# A minibinder for the pyruvate/2-oxoacid:ferredoxin oxidoreductase alpha subunit

The target was the alpha subunit of a pyruvate/2-oxoacid:ferredoxin oxidoreductase from the Terrabacteria group, possibly a single domain of it.

Target sequence: MSYDPANHDFMVRTRQAKIDGIEVPDLDVDDPHGDAHVLVLGWGSTYGPVTAAVRRLRAGGSSVAQAHLRHLNPFPKNLGEVLKRYDKVIVPEMNLGQLALLLRARYLIDAHSYTQVNGMPFKAEQLATTIREVLDAQ

Starting binder: QERIVYETPDLKIRLRVDKDLNAQALIEIRTPGLPPLHIIQPGRAEDFTDKVLERIVEEAKGLQ

Here is the predicted structure of the unmutated complex.
Amino acid sequence: MSYDPANHDFMVRTRQAKIDGIEVPDLDVDDPHGDAHVLVLGWGSTYGPVTAAVRRLRAGGSSVAQAHLRHLNPFPKNLGEVLKRYDKVIVPEMNLGQLALLLRARYLIDAHSYTQVNGMPFKAEQLATTIREVLDAQ
Amino acid sequence: QERIVYETPDLKIRLRVDKDLNAQALIEIRTPGLPPLHIIQPGRAEDFTDKVLERIVEEAKGLQ
Repeated sequence: MSYDPANHDFMVRTRQAKIDGIEVPDLDVDDPHGDAHVLVLGWGSTYGPVTAAVRRLRAGGSSVAQAHLRHLNPFPKNLGEVLKRYDKVIVPEMNLGQLALLLRARYLIDAHSYTQVNGMPFKAEQLATTIREVLDAQ
Repeated sequence: QERIVYETPDLKIRLRVDKDLNAQALIEIRTPGLPPLHIIQPGRAEDFTDKVLERIVEEAKGLQ
């Protein structure tokens, strides 16, 4: 392989594009009836409490969608499309609104952050009550 | 029952307390050209001391 400045530049750009193009799995969405108006989007350690809250709501007859982010950098490529399916997105998170702020800015969606005072663990009953209030406001 | 904890044109923080002393801090951040950001911090009324509310105000200012 002979060295050529144009070929070298192409190899550098190709390696850079490969790094920038790192793929993560598409986000799976749990919307059993396909008719939910509200998505609950969890991340990290919120999976258990969110799942329990969603289960409580569905047992009571409410239709709500659930998804769980496993990757934040980069986000799943379909994240924007998923978020835009729903009238409101509720984001349970450990910090005061950081993920919701980013999602609002990047995807221009109606984001509602849910956090506990003093960083206490989420309680599924309280989360379900809050989600119910959002659902009833529709 | 609900009271305003902090308010500017771009940031409004309210504390709502129900009859069972469950409470929510309701934070609304408005940025021109973007949808509003809503933050809900539930707790018990006793958890929302003056120090906690002051911290919530400062953290919310940092999100602007």

Every structure and binding outcome described here was computed, and none was measured.

## The binder's strands and the surface around target L96

For I39M, predicted binding was lower than for the starting design. I39, on the binder's fourth strand, had rested against the target's L96 and S113. With methionine there, the complex could not be modelled with confidence, so the new contacts were unknown. A flexible, unbranched chain may have supported the strand less well than isoleucine. The starting design remained the baseline.

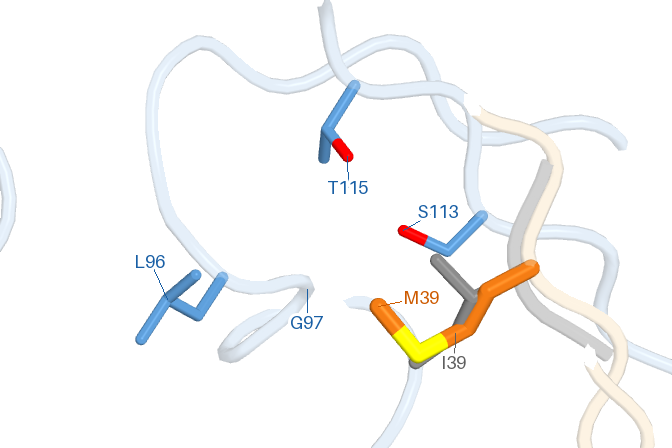
I39M beside target L96, G97, S113 and T115, with the old side chain in gray, the new one in orange and target residues in blue. Each close-up shows one of several predicted models, with close polar atoms joined by dashes; the discussion ignores those that don't recur across predictions.

Once I27Y was introduced, the binder was predicted to hold the target more tightly. On the third strand, I27 had only grazed target L96, whereas the longer aromatic side chain lay against it, presumably covering more of that hydrophobic surface. Binder P42 also gained a backbone hydrogen bond with target V117 and a contact with Q126. This candidate became the baseline.

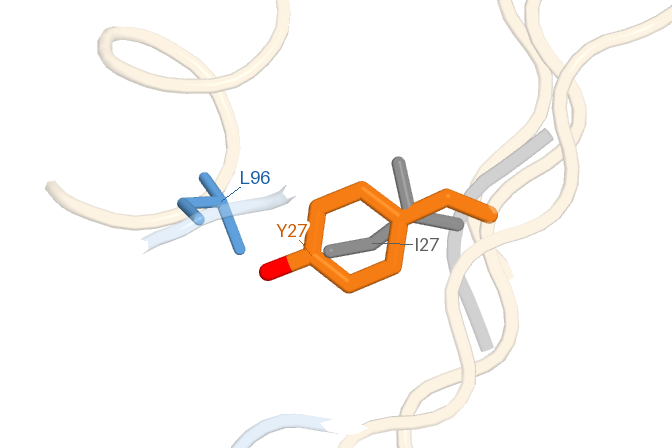
I27Y with target L96.

Q41K/L63I, a strand and a helix mutation in the binder, greatly weakened predicted binding. Q41 had lain against target T115 and V117, and L63 against L96, but the candidate gave no reliable model of the complex. A charge beside valine could have been costly, as could a β-branched residue in the helix, and the two effects could not be separated. Neither mutation was kept.

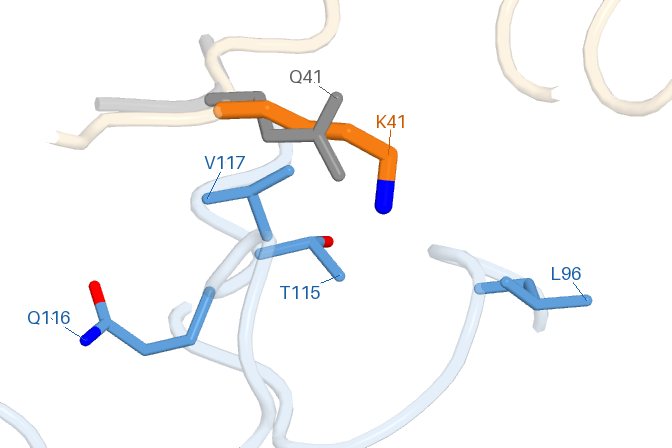
Q41K among target L96, T115, Q116 and V117.

## The target's strand from A111 to Q116 and its neighbors

With Q24K/P42G, predicted binding improved greatly. On the binder's third strand, Q24 had hydrogen-bonded to target E133; lysine formed a salt bridge with that glutamate and a hydrogen bond to T130. At position 42, glycine gave up proline's contacts with target Y114 and Q126 but added backbone pairing with T115 to that with V117.

Proline has no amide hydrogen to donate, so replacing it probably let the two strands pair more completely. Either mutation could have contributed, and both entered the baseline.

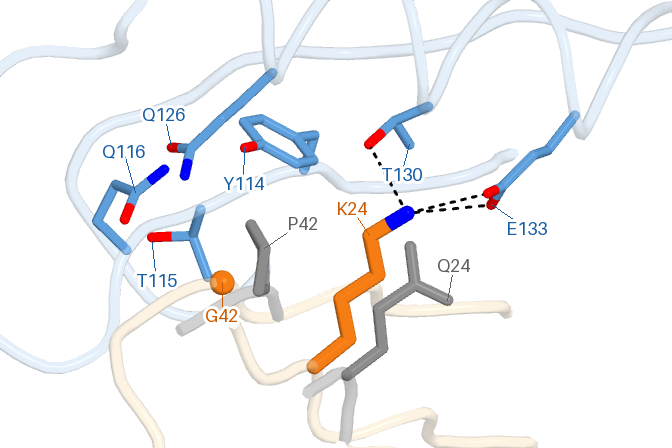
P42G and Q24K with target Y114, T115, Q116, Q126, T130 and E133.

For Q41M, predicted binding was higher. Methionine touched the same target residues as glutamine, T115 and V117, but its nonpolar chain was probably a better match for their methyl groups. Elsewhere, the backbone of binder G42 gained a hydrogen bond to target Q116, and binder R55 gained one to N118. M41 was carried forward.

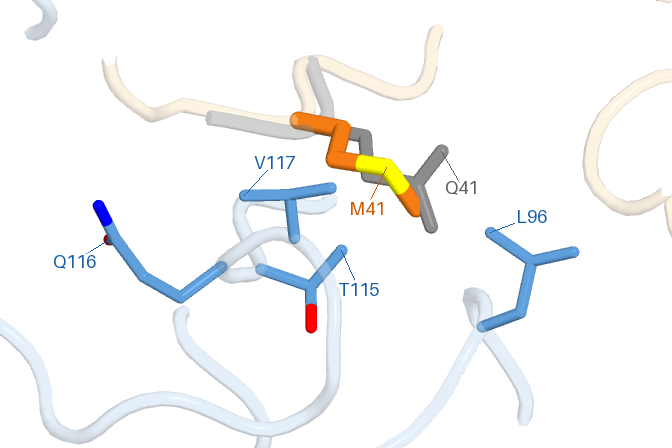
Q41M near target L96, T115, Q116 and V117.

Once F48V was made, the modelled binder held the target far more loosely. From a binder loop, the phenylalanine ring had reached target V117, while valine made no lasting contact with the target. Binder D47 also came away from V117, and G42 lost its hydrogen bond to Q116. The ring seemed to steady this whole end of the interface, and it stayed in the baseline.

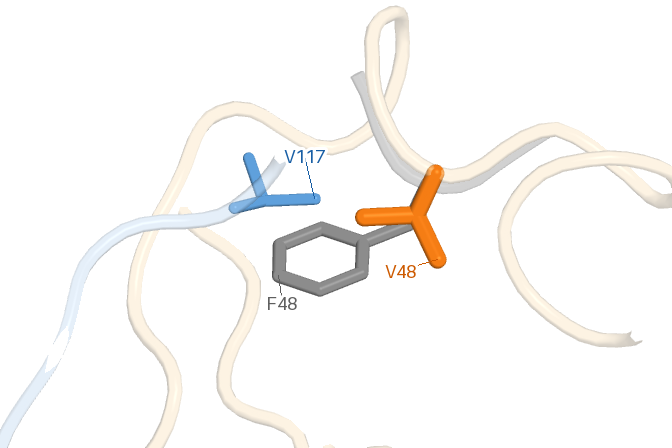
F48V with target V117.

I39T/G42W, both in the binder's fourth strand, sharply weakened predicted binding. Threonine stayed against target S113 but traded isoleucine's nonpolar contact with L96 for a hydrogen bond to its backbone. Tryptophan kept the strand pairing, spread over target Y114, Q116 and Q126, and hydrogen-bonded to Q126. Binder M41 gained contact with Q116, while H38 lost its backbone pairing with A111.

The added contacts may not have made up for poorer hydrophobic packing and a frayed strand, although neither mutation could be blamed alone. The baseline was unchanged.

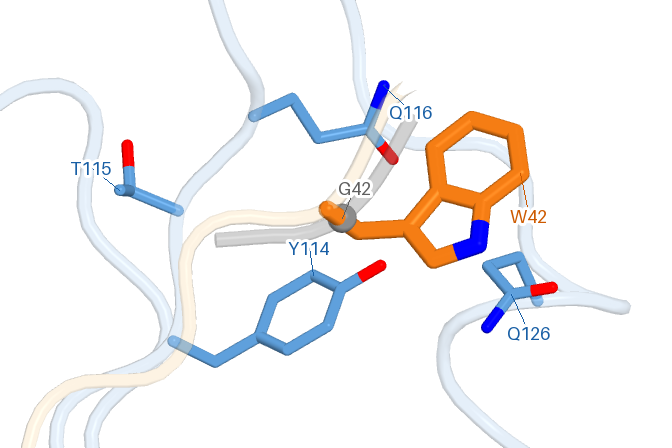
G42W with target Y114, T115, Q116 and Q126.

With H38R/M41Q, predicted binding fell steeply. Arginine preserved histidine's backbone pairing with target A111 and S113 and its contact with H112, and added a salt bridge to D110. Glutamine still touched T115 and V117, but binder G42 lost its hydrogen bond to Q116. Undoing the favorable Q41M mutation plausibly explained part of the drop, leaving arginine's share uncertain. The candidate was set aside.

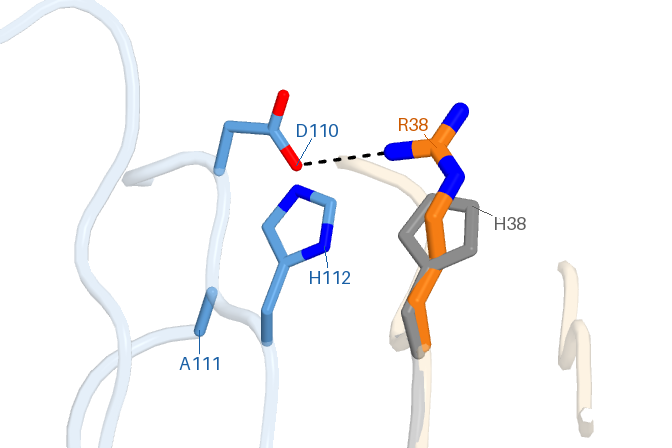
H38R beside target D110, A111 and H112.

For H38L, predicted binding was much lower. Leucine still lay against target H112 and paired with the backbone of S113, but the pairing with A111 disappeared. The side chain thus appeared to influence how well the neighboring backbone lined up, and simply making it hydrophobic was no substitute for histidine. H38 was retained.

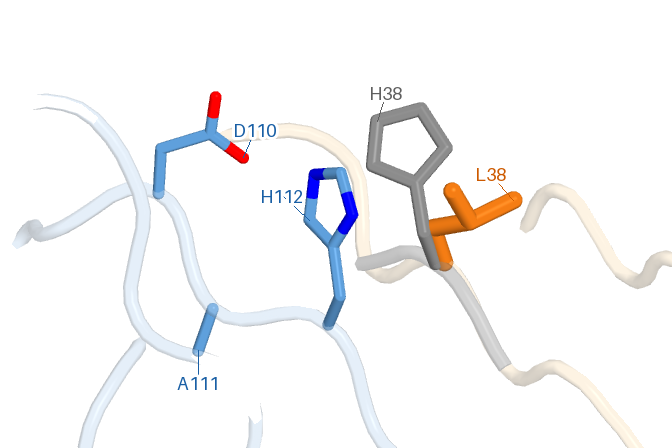
H38L beside target D110, A111 and H112.

Once K24Q/G42A was introduced, the binder was predicted to bind about as before. Glutamine replaced lysine's salt bridge to target E133 with hydrogen bonds to E133 and T130. Alanine kept the backbone pairing with T115 and V117 and touched Y114, though the hydrogen bond to Q116 was lost.

This suggested that the earlier gain from Q24K/P42G owed more to removing proline than to adding charge, although the two new mutations might have offset each other. The baseline kept K24 and G42.

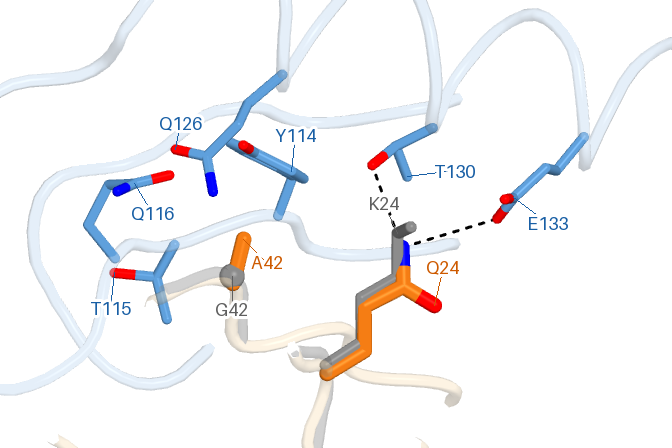
G42A and K24Q with target Y114, T115, Q116, Q126, T130 and E133.

## Around target L96 and the binder's helix

I39L, in the binder's fourth strand, weakened predicted binding. Leucine met the same target residues as isoleucine, L96 and S113, so the contacts did not explain the loss. Isoleucine branches at its β-carbon, which generally favors strand geometry, and that shape may have mattered here. I39 stayed.

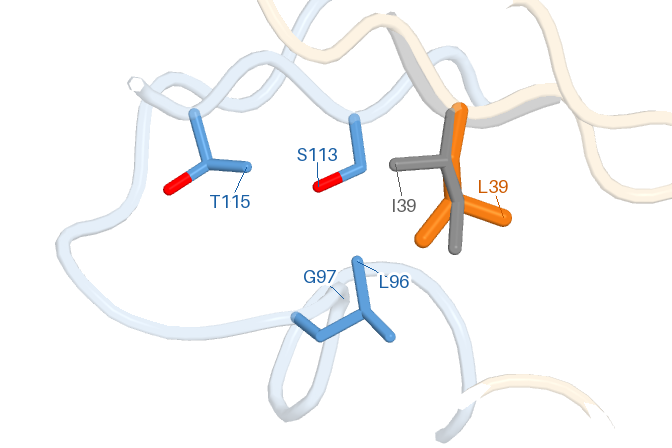
I39L with target L96, G97, S113 and T115.

With I39Q, predicted binding weakened greatly. Glutamine touched target S113 but no longer L96. Binder Y27 also lost L96, M41 lost T115, and G42 lost its hydrogen bond to Q116, while H38 picked up one to D110. A polar amide apparently unsettled the packing well beyond its own position, and it was not kept. Together, the substitutions at position 39 pointed to a preference for a side chain that was both nonpolar and β-branched.

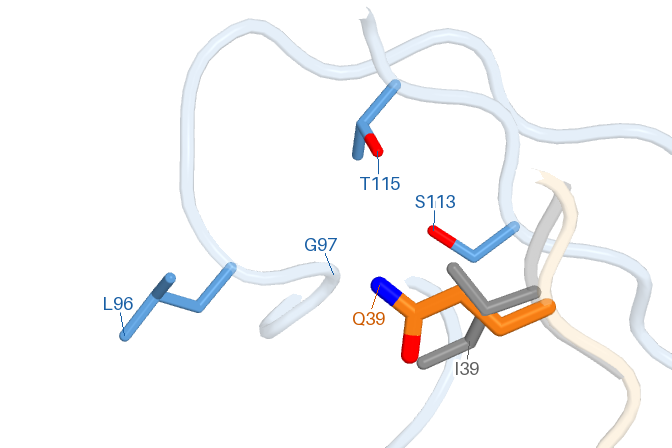
I39Q with target L96, G97, S113 and T115.

For G62A, predicted binding was essentially steady. Neither residue at this position in the binder's helix made a persistent contact with the target. Alanine usually favors a helix more than glycine does, but any such benefit did not show in the outcome, and the baseline stood.

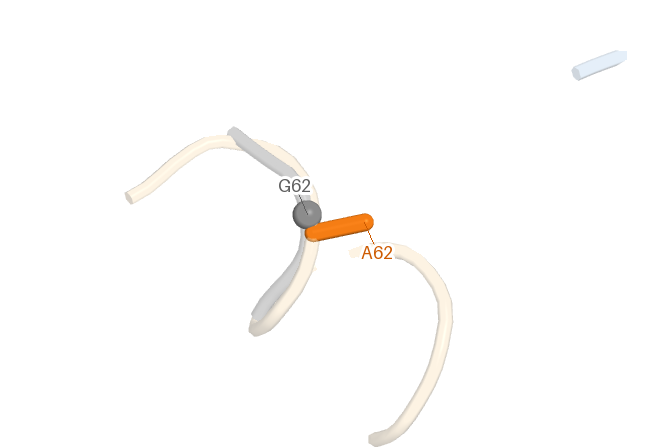
G62A, with no target residue close enough to be drawn.

Once L63W was made, the binder was predicted to bind far more loosely. Leucine had rested against target L96 from the end of the binder's helix, and tryptophan reached Q98 and L101 as well. The broader contact did not account for the loss, though the bulky ring may have been hard to seat without straining its surroundings. L63 remained.

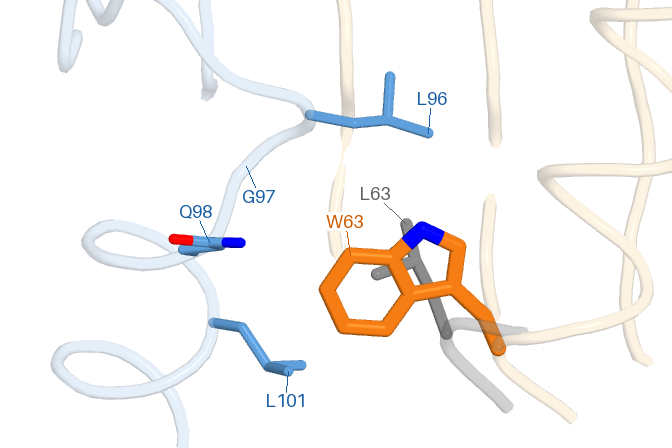
L63W against target L96, G97, Q98 and L101.

## Target L96 and Y114

Y27I/G42S, in the binder's third and fourth strands, strengthened predicted binding. The restored isoleucine only skimmed target L96, where tyrosine had made firm contact. Serine kept the backbone pairing with T115 and V117 and, in place of glycine's hydrogen bond to Q116, nestled against Y114 and hydrogen-bonded to it. Binder K24 also regained a hydrogen bond to target T130, L37 reached A111, and I39 reached G97.

Serine's small hydroxyl-bearing side chain offered a plausible explanation, particularly as tyrosine at 27 had helped earlier. Neither mutation was tested alone on this background, however, and both passed into the baseline.

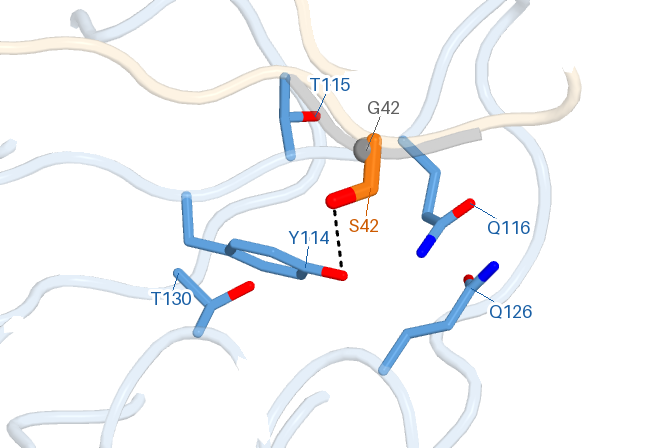
G42S with target Y114, T115, Q116, Q126 and T130.

## The target's helix around R104

With L34F/E59P, predicted binding dropped sharply. In the binder loop, phenylalanine extended leucine's contact with target R104 to A105 and L108. Position 59 lay at the fringe of target L96 whether it held glutamate or proline, and binder M41 lost contact with Q116. Proline inside the binder's helix probably disrupted its backbone hydrogen bonding, which could have masked any effect of phenylalanine. Both mutations were dropped.

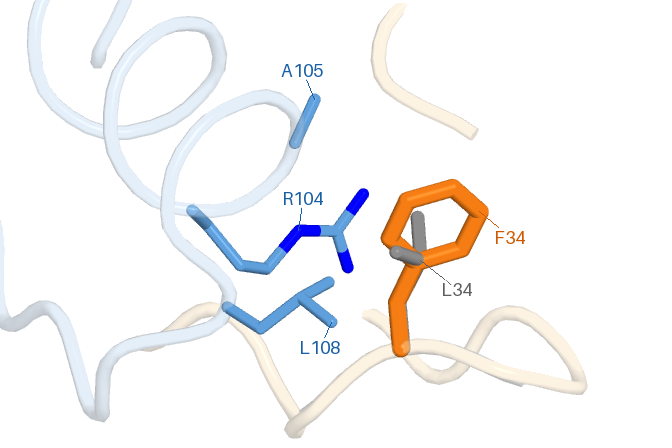
L34F near target R104, A105 and L108.

For L37Y/I40N, predicted binding was far lower. On the fourth strand, L37 had fitted among target A100, L101, R104 and A111. Tyrosine kept the first three, lost A111, reached G97 and S113, and hydrogen-bonded to the backbone of G97 and L101. Asparagine at 40 preserved the strand pairing and the Y114 contact and added a hydrogen bond to the S113 backbone, but lost isoleucine's contact with T130.

Although binder P36 gained a hydrogen bond to target R104, L34 left R104, P35 left L108, and K24 lost its hydrogen bond to T130. The new polar contacts seemed a poor exchange for the original nonpolar fit, whichever mutation was chiefly responsible. The baseline did not change.

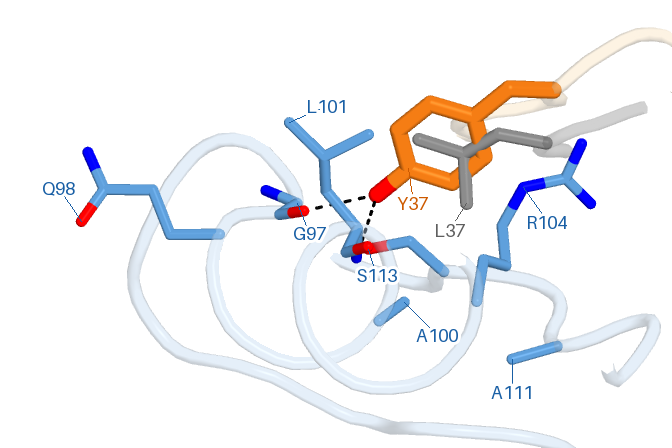
L37Y among target G97, Q98, A100, L101, R104, A111 and S113.

Once L34E/A60W was introduced, the modelled binder held the target much more loosely. Glutamate replaced leucine's packing against target R104 with a salt bridge. In the binder's helix, tryptophan lay against target L96 and L101, where alanine had just brushed L96. Meanwhile binder P35 lost L108 and I109, and L37 lost A111. The charge, the bulk or both may have shifted the loop out of place, and the candidate was not kept.

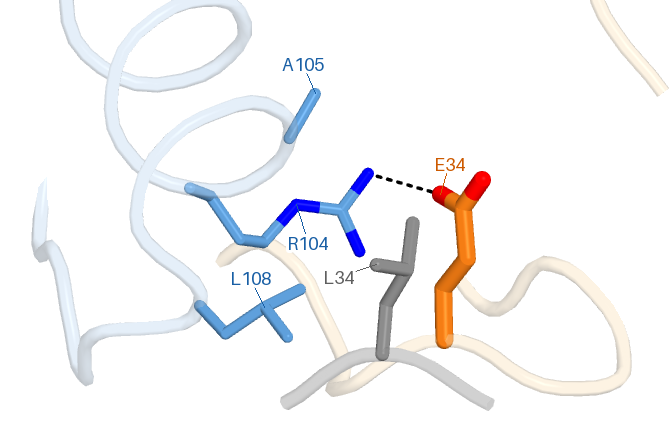
L34E near target R104, A105 and L108.

## What the target wants from a binder

The best design was the Y27I/G42S candidate. It differed from the start by Q24K/Q41M/P42S, had a confidently modelled interface, and was predicted to bind far better.

Final binder: QERIVYETPDLKIRLRVDKDLNAKALIEIRTPGLPPLHIIMSGRAEDFTDKVLERIVEEAKGLQ

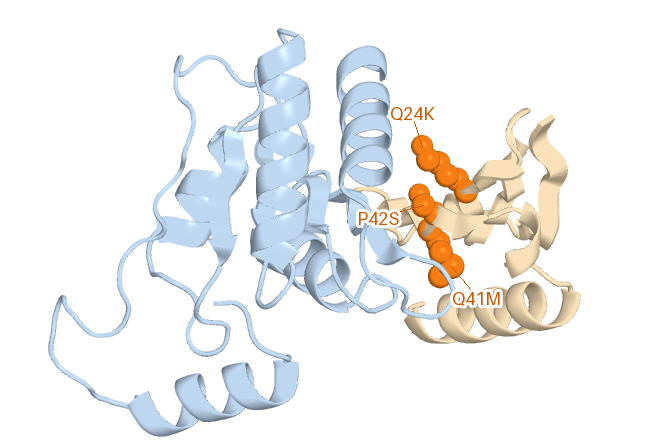
The final complex, with the target in pale blue, the binder in pale orange and the side chains that differ from the start as orange spheres.

Above all, the predictions favored a binder strand whose residues 38, 40 and 42 paired backbone to backbone with the target from A111 to V117. Histidine suited position 38, and position 42 did best with a small residue able to donate a backbone hydrogen bond, serine in the best design. Nonpolar side chains surrounded that pairing: β-branched I39 and helical L63 at target L96, L37 against A100 and L101, I40 at Y114 and T130, and M41 and the large F48 ring at V117.

At the margins, the favored model placed binder L34 and P35 against the target's R104 to I109 region, with hydrogen bonds to R104 from T31 and the backbones of I29 and P35. Binder R16 and K24 formed salt bridges with target E133, although the charge at 24 was not shown to be necessary.

The predictions argued against replacing I39, putting leucine at 38, shrinking F48 or enlarging L63 to tryptophan. Less directly, they disfavored proline at 42 or within the helix, and polar residues at nonpolar contacts. Extra contacts and new salt bridges were poor guides to predicted binding when the existing strand pairing or hydrophobic packing was lost along the way.